Changes to a minibinder against an Actinomycetes DUF4280 protein

The target is a DUF4280 domain-containing protein from Actinomycetes.

Target sequence: MSMNLLHVNATVTCPHGGQATVSPGQNRVAVSSQLVAVQSDIYTISGCPFTVGSKPQPCLTIRWVRPSVSIKVNGVPALLEDSVGLCLSAEQIPQGPPRIVTVQRRAGGR

Starting binder sequence: DDEVELDVPDVDDVTVTVIDADGNTTTVTKRVDDNGIVKVTVKPGTKVTLKAGDDIFDLQFLPPN

Predicted complex (target, then binder):
């Protein structure tokens, strides 16, 4: 099992290129000097260009439906590279999974 | 105190390395229980490395406000 913990500054996008930012749901545990991302965090997506026909329907939030099964911090499941979620519109319509693009593993390099 | 729980049913034990606020390092091995669970209670301001098989978790537990 080869998994990295997500932290609040990891790159997460919707399938349409919108960028997620996080309001942390815990402030006790960090990885790489950044708070560990957990299922209770609030992820908000900006810049999604998705449309249905000609009507804009951007992804706005992420609901994490399968967080990590291997690690909890203070009783809350952490998020990992293999976490599964749904990017949702303002109407709470699922519009595809979030993409967890890169979690840094190496000092000094990308 | 804070707690980390690992659910690692395919692993026999977890190596826990704790670096306290003074920089002292302690390493212990915890056996994975019959349910595949290891729980680690950690004091604030501590760094902890958990090694479960090939997975390594390097955690920092922040001091209280």
């Amino acid at each position: 099992m080869s998994m990295n913990l997500l932290h609040v500054n990891a790159t997460v996008t919707c399938p349409h290129g919108g960028q997620a930012t996080v309001s942390p749901g815990q402030n006790r545990v960090a990885v790489s000097s950044q708070l560990v991302a957990v299922q209770s965090d609030i992820y908000t997506i900006s810049g999604c260009p998705f449309t249905v026909g000609s009507k804009p329907q951007p992804c706005l939030t992420i609901r994490w439906v399968r967080p990590s099964v291997s690690i909890k911090v203070n009783g809350v499941p952490a998020l990992l590279e293999d976490s599964v979620g749904l990017c949702l519109s303002a109407e709470q319509i699922p519009q595809g999974p979030p993409r967890i693009v890169t979690v840094q593993r190496r000092a000094g390099g990308r | 105190d804070d707690e980390v729980e690992l659910d690692v049913p395919d692993v026999d034990d977890v190596t826990v390395t704790v670096i306290d606020a003074d920089g002292n390092t302690t390493t212990v091995t915890k056996r994975v229980d019959d349910n595949g669970i290891v729980k680690v209670t950690v004091k604030p301001g501590t760094k902890v490395t958990l090694k479960a098989g090939d997975d390594i978790f390097d955690l920092q537990f922040l001091p209280p406000n």

Nothing here is measured in an assay; all structures and effects on binding are a model's predictions.

The first variant, E3→N/Q60→E, is predicted to bind better than the starting binder and becomes the incumbent. Binder position 3, in the first strand, keeps its backbone hydrogen bonds with target N74. Position 60, in the sixth strand, still pairs with and rests against target A30, and still hydrogen-bonds to the backbone of target S33. These unchanged contacts do not explain the gain, and neither change can be credited alone.

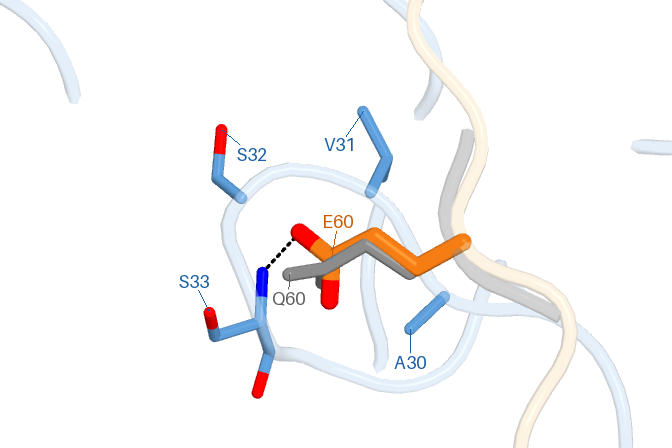
Q60→E beside target A30, V31, S32 and S33, with the old side chain gray, the new one orange and target residues blue. Only one of the repeated predictions is pictured each time, with dashes for its possible hydrogen bonds; the description keeps to bonds found in a majority of the models.

With L59→V, in the sixth strand, predicted binding is far weaker, so leucine stays. Both side chains touch target V29, but the surroundings shift. The strand gains contacts with target R106, G108 and G109, while binder D2, V4 and F57 lose their packing against target N74, I71 and L5, respectively. The shorter valine may be unable to fill this hydrophobic site without displacing its neighbours.

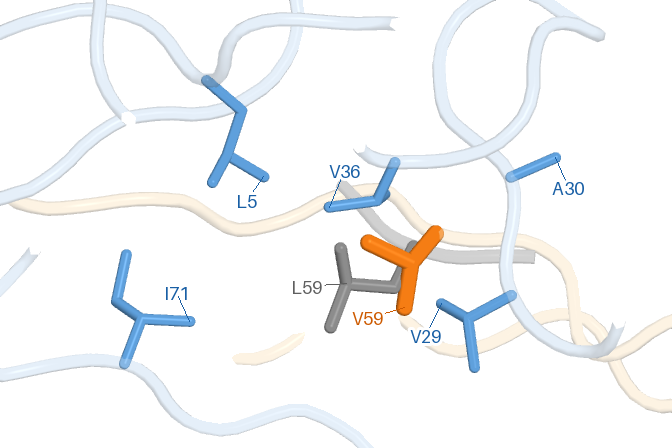
L59→V among target L5, V29, A30, V36 and I71.

V48→A, in the fifth strand, is predicted to be harmless but is not kept. Neither residue has a lasting contact with the target. Elsewhere, binder E5 gains packing against target K72 and binder D2 loses it against target N74.

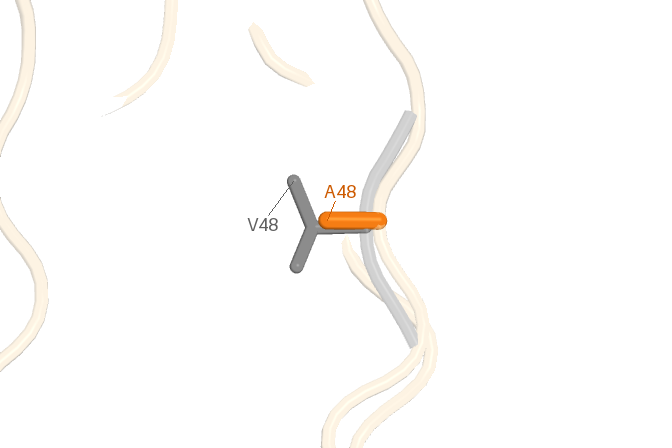
V48→A, with no target residue near enough to draw.

The modelled interface deteriorates with E60→I, and the incumbent stands. Isoleucine preserves the backbone pairing with target A30 but loses both the packing against it and the hydrogen bond to the target S33 backbone. Glutamine and glutamate each supply those contacts, which suggests that the site suits a long side chain with a polar tip.

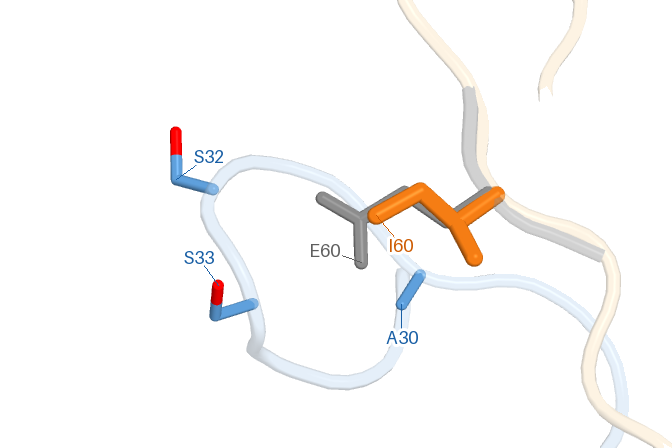
E60→I near target A30, S32 and S33.

N3→M leaves predicted binding about the same, and asparagine remains. This binder position holds target N74 through its main chain, which methionine offers equally well, so the side chain probably matters little.

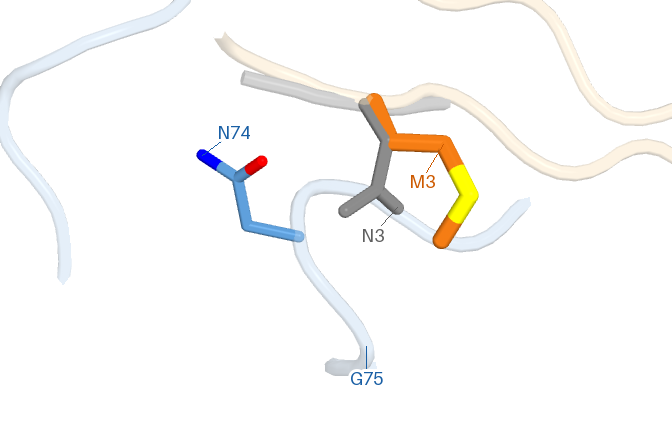
N3→M alongside target N74 and G75.

The first-strand variant D2→N/E5→D is far inferior by the score and is dropped. Binder D2 lies against target R28 and N74, with a salt bridge to the former and a hydrogen bond to the latter; neutral asparagine only grazes them. Binder L62 and P63 also lose backbone hydrogen bonds to R28, while position 5 stays paired with target K72. The negative charge may hold R28 in place for these other partners, although the two changes are not tested separately.

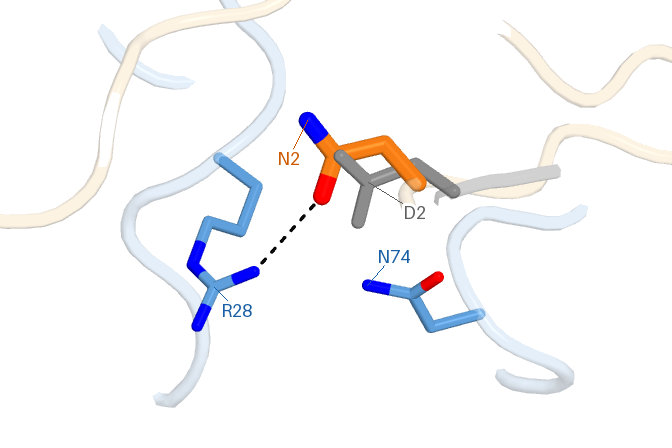
D2→N with target R28 and N74.

F57→Y, in the sixth strand, improves the modelled interface and gives a new incumbent. Phenylalanine contacts target L5 and I71. Tyrosine keeps I71, leaves L5 and lies along target A107, G108 and G109. A ring with a hydroxyl plausibly suits this boundary between a hydrophobic side chain and the accessible polar backbone of a glycine-rich loop.

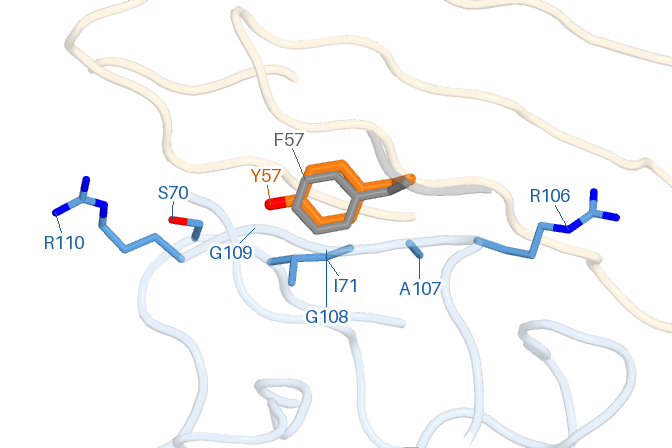
F57→Y beside target S70, I71 and the stretch from R106 to R110.

D7→R is predicted to bind worse, so aspartate is retained. This first-strand position still pairs with the backbone of target S70, but no longer packs against that residue. Arginine's bulk or reversed charge could be responsible; the contacts do not settle the matter.

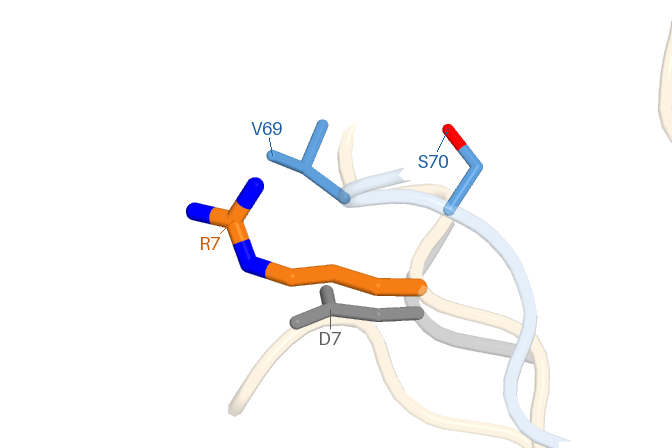
D7→R next to target V69 and S70.

L62→F, in the loop after the sixth strand, is predicted to be very harmful and is discarded. Leucine lies against target R28, whereas the ring settles on target A30 and L35. The main-chain pairing with R28 survives, but a further hydrogen bond from the binder backbone to R28 is lost. The larger side chain seems to fit poorly, despite new contacts from binder E60 to target S33 and from binder P64 to target R28.

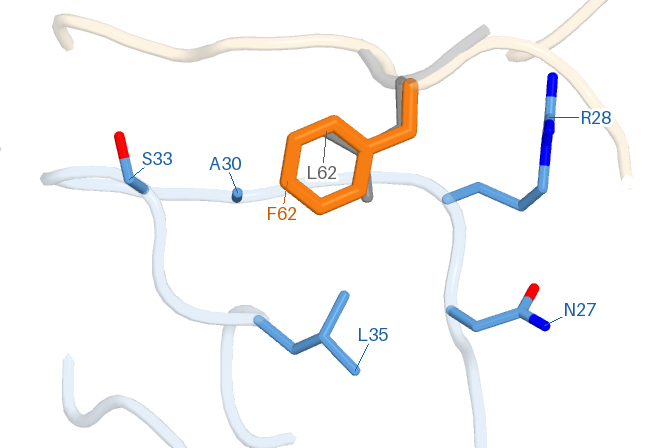
L62→F among target N27, R28, A30, S33 and L35.

D7→S is level with the incumbent by the score and is not adopted. Like arginine, serine keeps the backbone bond to target S70 and gives up the packing. That packing therefore looks dispensable, and arginine's penalty more likely comes from its size or positive charge.

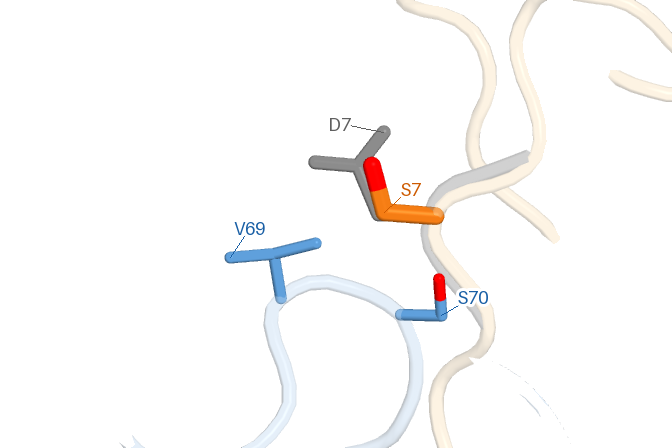
D7→S next to target V69 and S70.

L62→S makes predicted binding much weaker, and leucine again stays. Serine retains the contacts with target R28 and adds hydrogen bonds to the backbone of target N27 and R28, so the contacts alone do not explain the drop. New polar bonds may fail to repay the cost of shedding water. Taken with the phenylalanine variant, this suggests that both leucine's shape and its hydrophobicity matter.

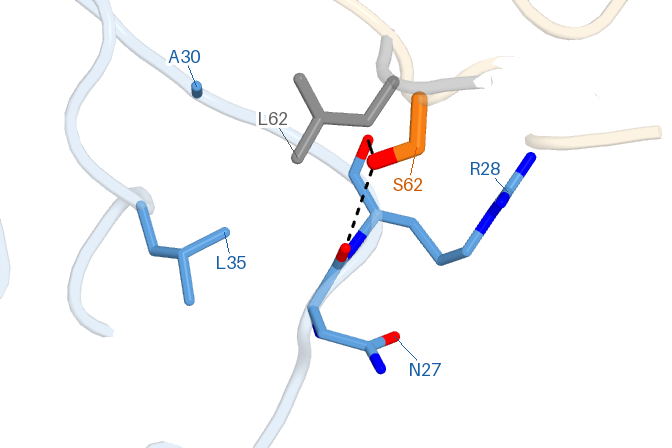
L62→S near target N27, R28, A30 and L35.

The V4→K variant is predicted to bind far worse and is set aside. In the incumbent, this first-strand valine sits against target I71. The variant cannot be placed reliably on the target, so its contacts are unknown. A likely cause is the cost of bringing a long, charged side chain into a hydrophobic contact.

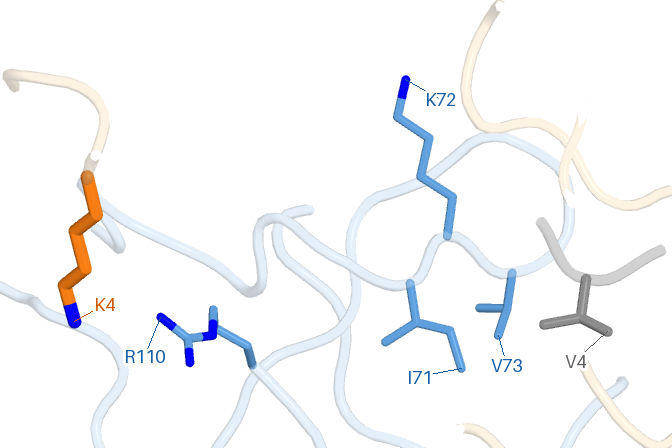
V4→K laid onto the incumbent's pose, with target I71, K72, V73 and R110.

D55→V/E60→L, both in the sixth strand, is inferior by the score, and neither change is kept. Valine loses the contact that binder D55 makes with target G109. Leucine, like isoleucine before it, retains only the backbone pairing with target A30, without the packing or the bond to target S33. This fits a preference for a polar residue at 60, though either change could contribute.

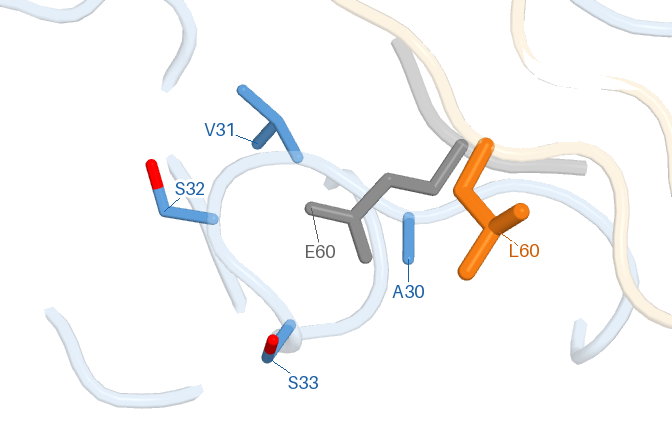
E60→L beside target A30, V31, S32 and S33.

D1→S, at the binder's amino terminus, is predicted to be helpful, and this variant becomes the incumbent. Aspartate has no persistent target contact and serine only brushes target N74, which hardly explains the gain. Removing a negative charge next to binder D2 might ease local repulsion.

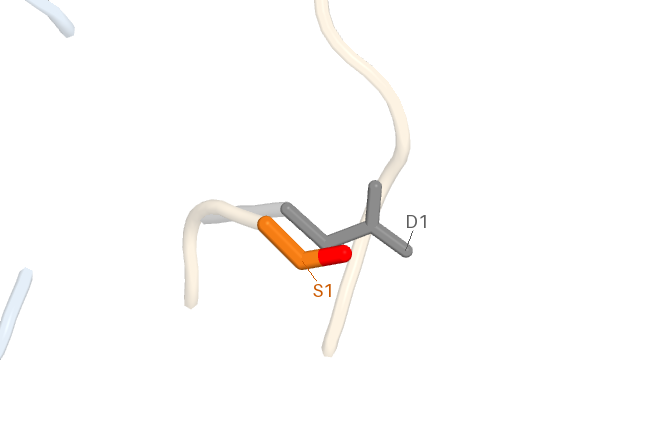
D1→S, with no target residue close enough to show.

Predicted binding is essentially unchanged by N3→E/K30→L, so the incumbent holds. Glutamate, the starting residue at 3, makes the same backbone bonds to target N74 as asparagine and methionine. Binder position 30, in the third strand, does not steadily engage the target as either lysine or leucine.

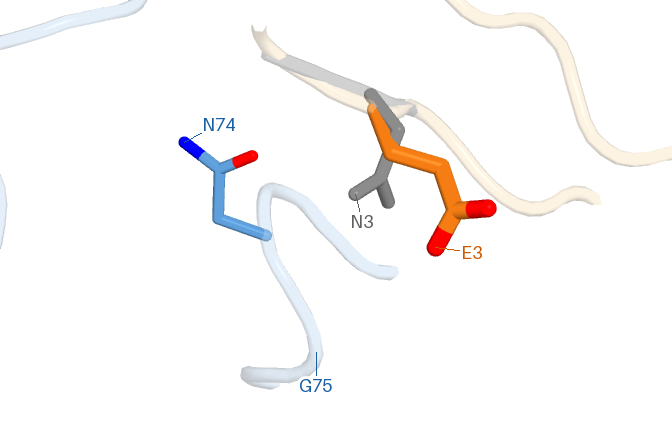
N3→E alongside target N74 and G75.

With P64→N, in the binder's tail, the modelled interface neither improves nor deteriorates, and proline stays. A glancing contact with target R28 becomes a hydrogen bond. Such a bond near a chain end may be worth little because water competes for it.

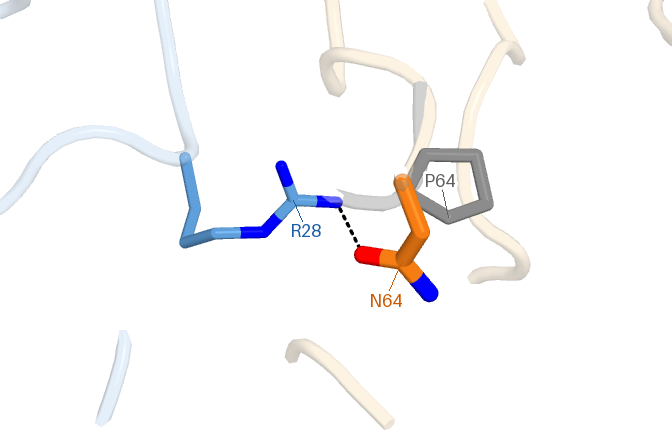
P64→N with target R28.

V8→P, in the loop after the first strand, is neutral by the score and is not carried forward. Neither residue makes a stable target contact. Nearby, binder L6 and D7 gain contacts with target S70, and binder P9 meets target R110, without a net predicted benefit.

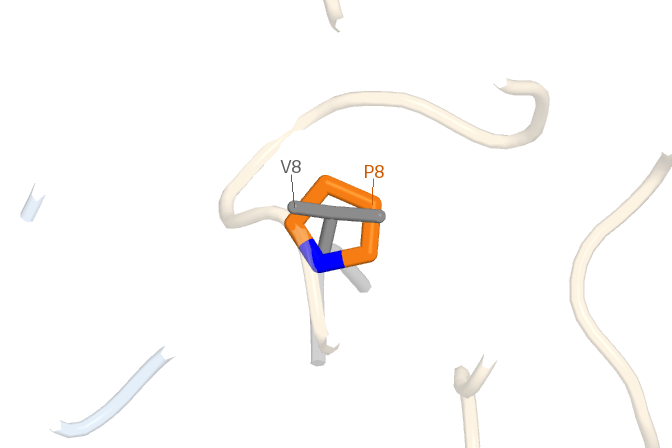
V8→P, with no target residue within drawing range.

I56→V is predicted to bind about as well as the incumbent, which is retained. This sixth-strand position loses its backbone hydrogen bond with target G108 and has no steady contact left, suggesting that the bond is not essential.

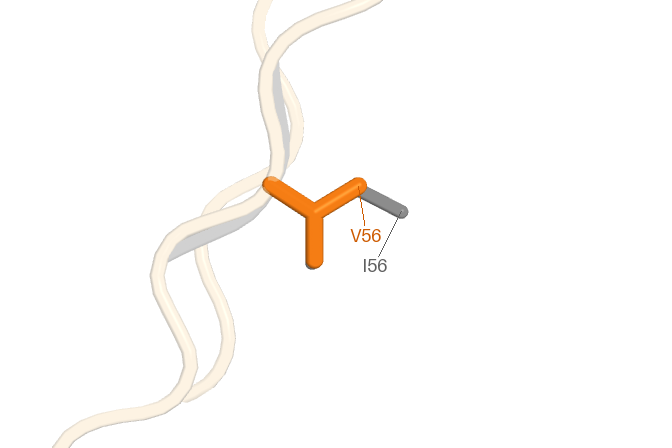
I56→V, with no target residue near enough to appear.

N35→Q makes no appreciable difference to predicted binding and is not kept. The amide side chain grows longer, but this binder loop position has no regular contact with the target in either form.

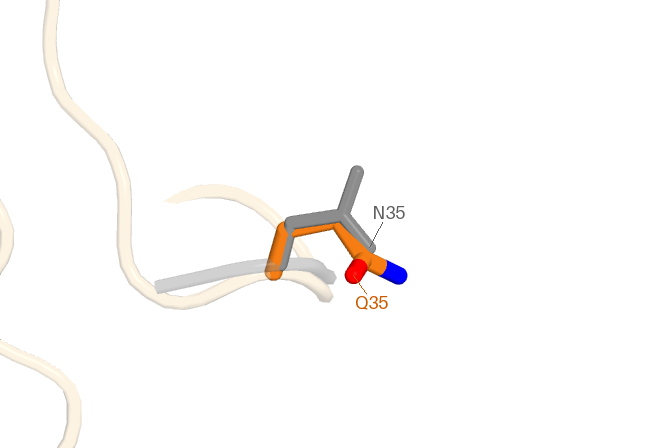
N35→Q, with no target residue close enough to draw.

The best design overall is D1→S/E3→N/F57→Y/Q60→E. It is predicted to bind far better than the starting binder, and its interface is modelled with confidence.

Final binder sequence: SDNVELDVPDVDDVTVTVIDADGNTTTVTKRVDDNGIVKVTVKPGTKVTLKAGDDIYDLEFLPPN

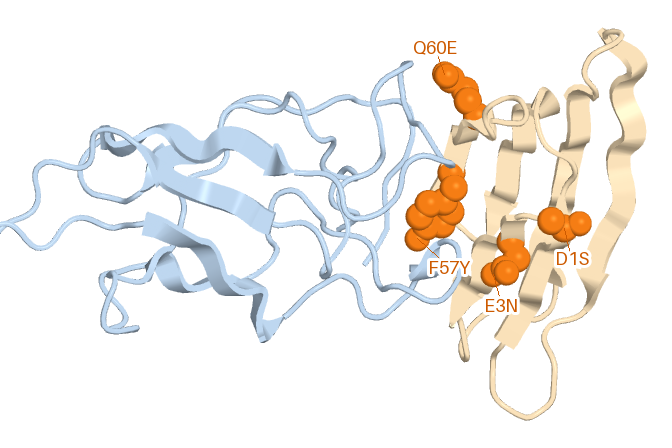
The whole final complex, with the target pale blue, the binder pale orange and the side chains that differ from the start as orange spheres.

The predictions favor a binder that meets this target backbone to backbone along two segments. In the first strand, binder positions 3, 5 and 7 pair with target N74, K72 and S70. In the sixth strand and the following loop, binder positions 56, 58, 60 and 62 pair with target G108, R106, A30 and R28, and binder D58 adds a salt bridge to R106. Hydrophobic side chains complete the fit: binder V4, L6 and Y57 cover target I71, while binder L59 and F61 cover target V29.

Among the side chains tried, the predictions favor valine at binder position 4, leucine at 59 and 62, and tyrosine at 57, where it reaches the target's A107 to G109 loop. They also favor a long polar residue at 60, serine over aspartate at 1, and probably an acid at 2 to engage target R28. Binder position 3 is tolerant, as are 8, 30, 35, 48, 56 and 64 for the changes tested. The things to avoid are lysine at 4, arginine at 7, a shorter side chain at 59, a branched hydrophobic residue at 60, and an aromatic or small polar residue at 62. Extra contacts alone do not ensure stronger predicted binding.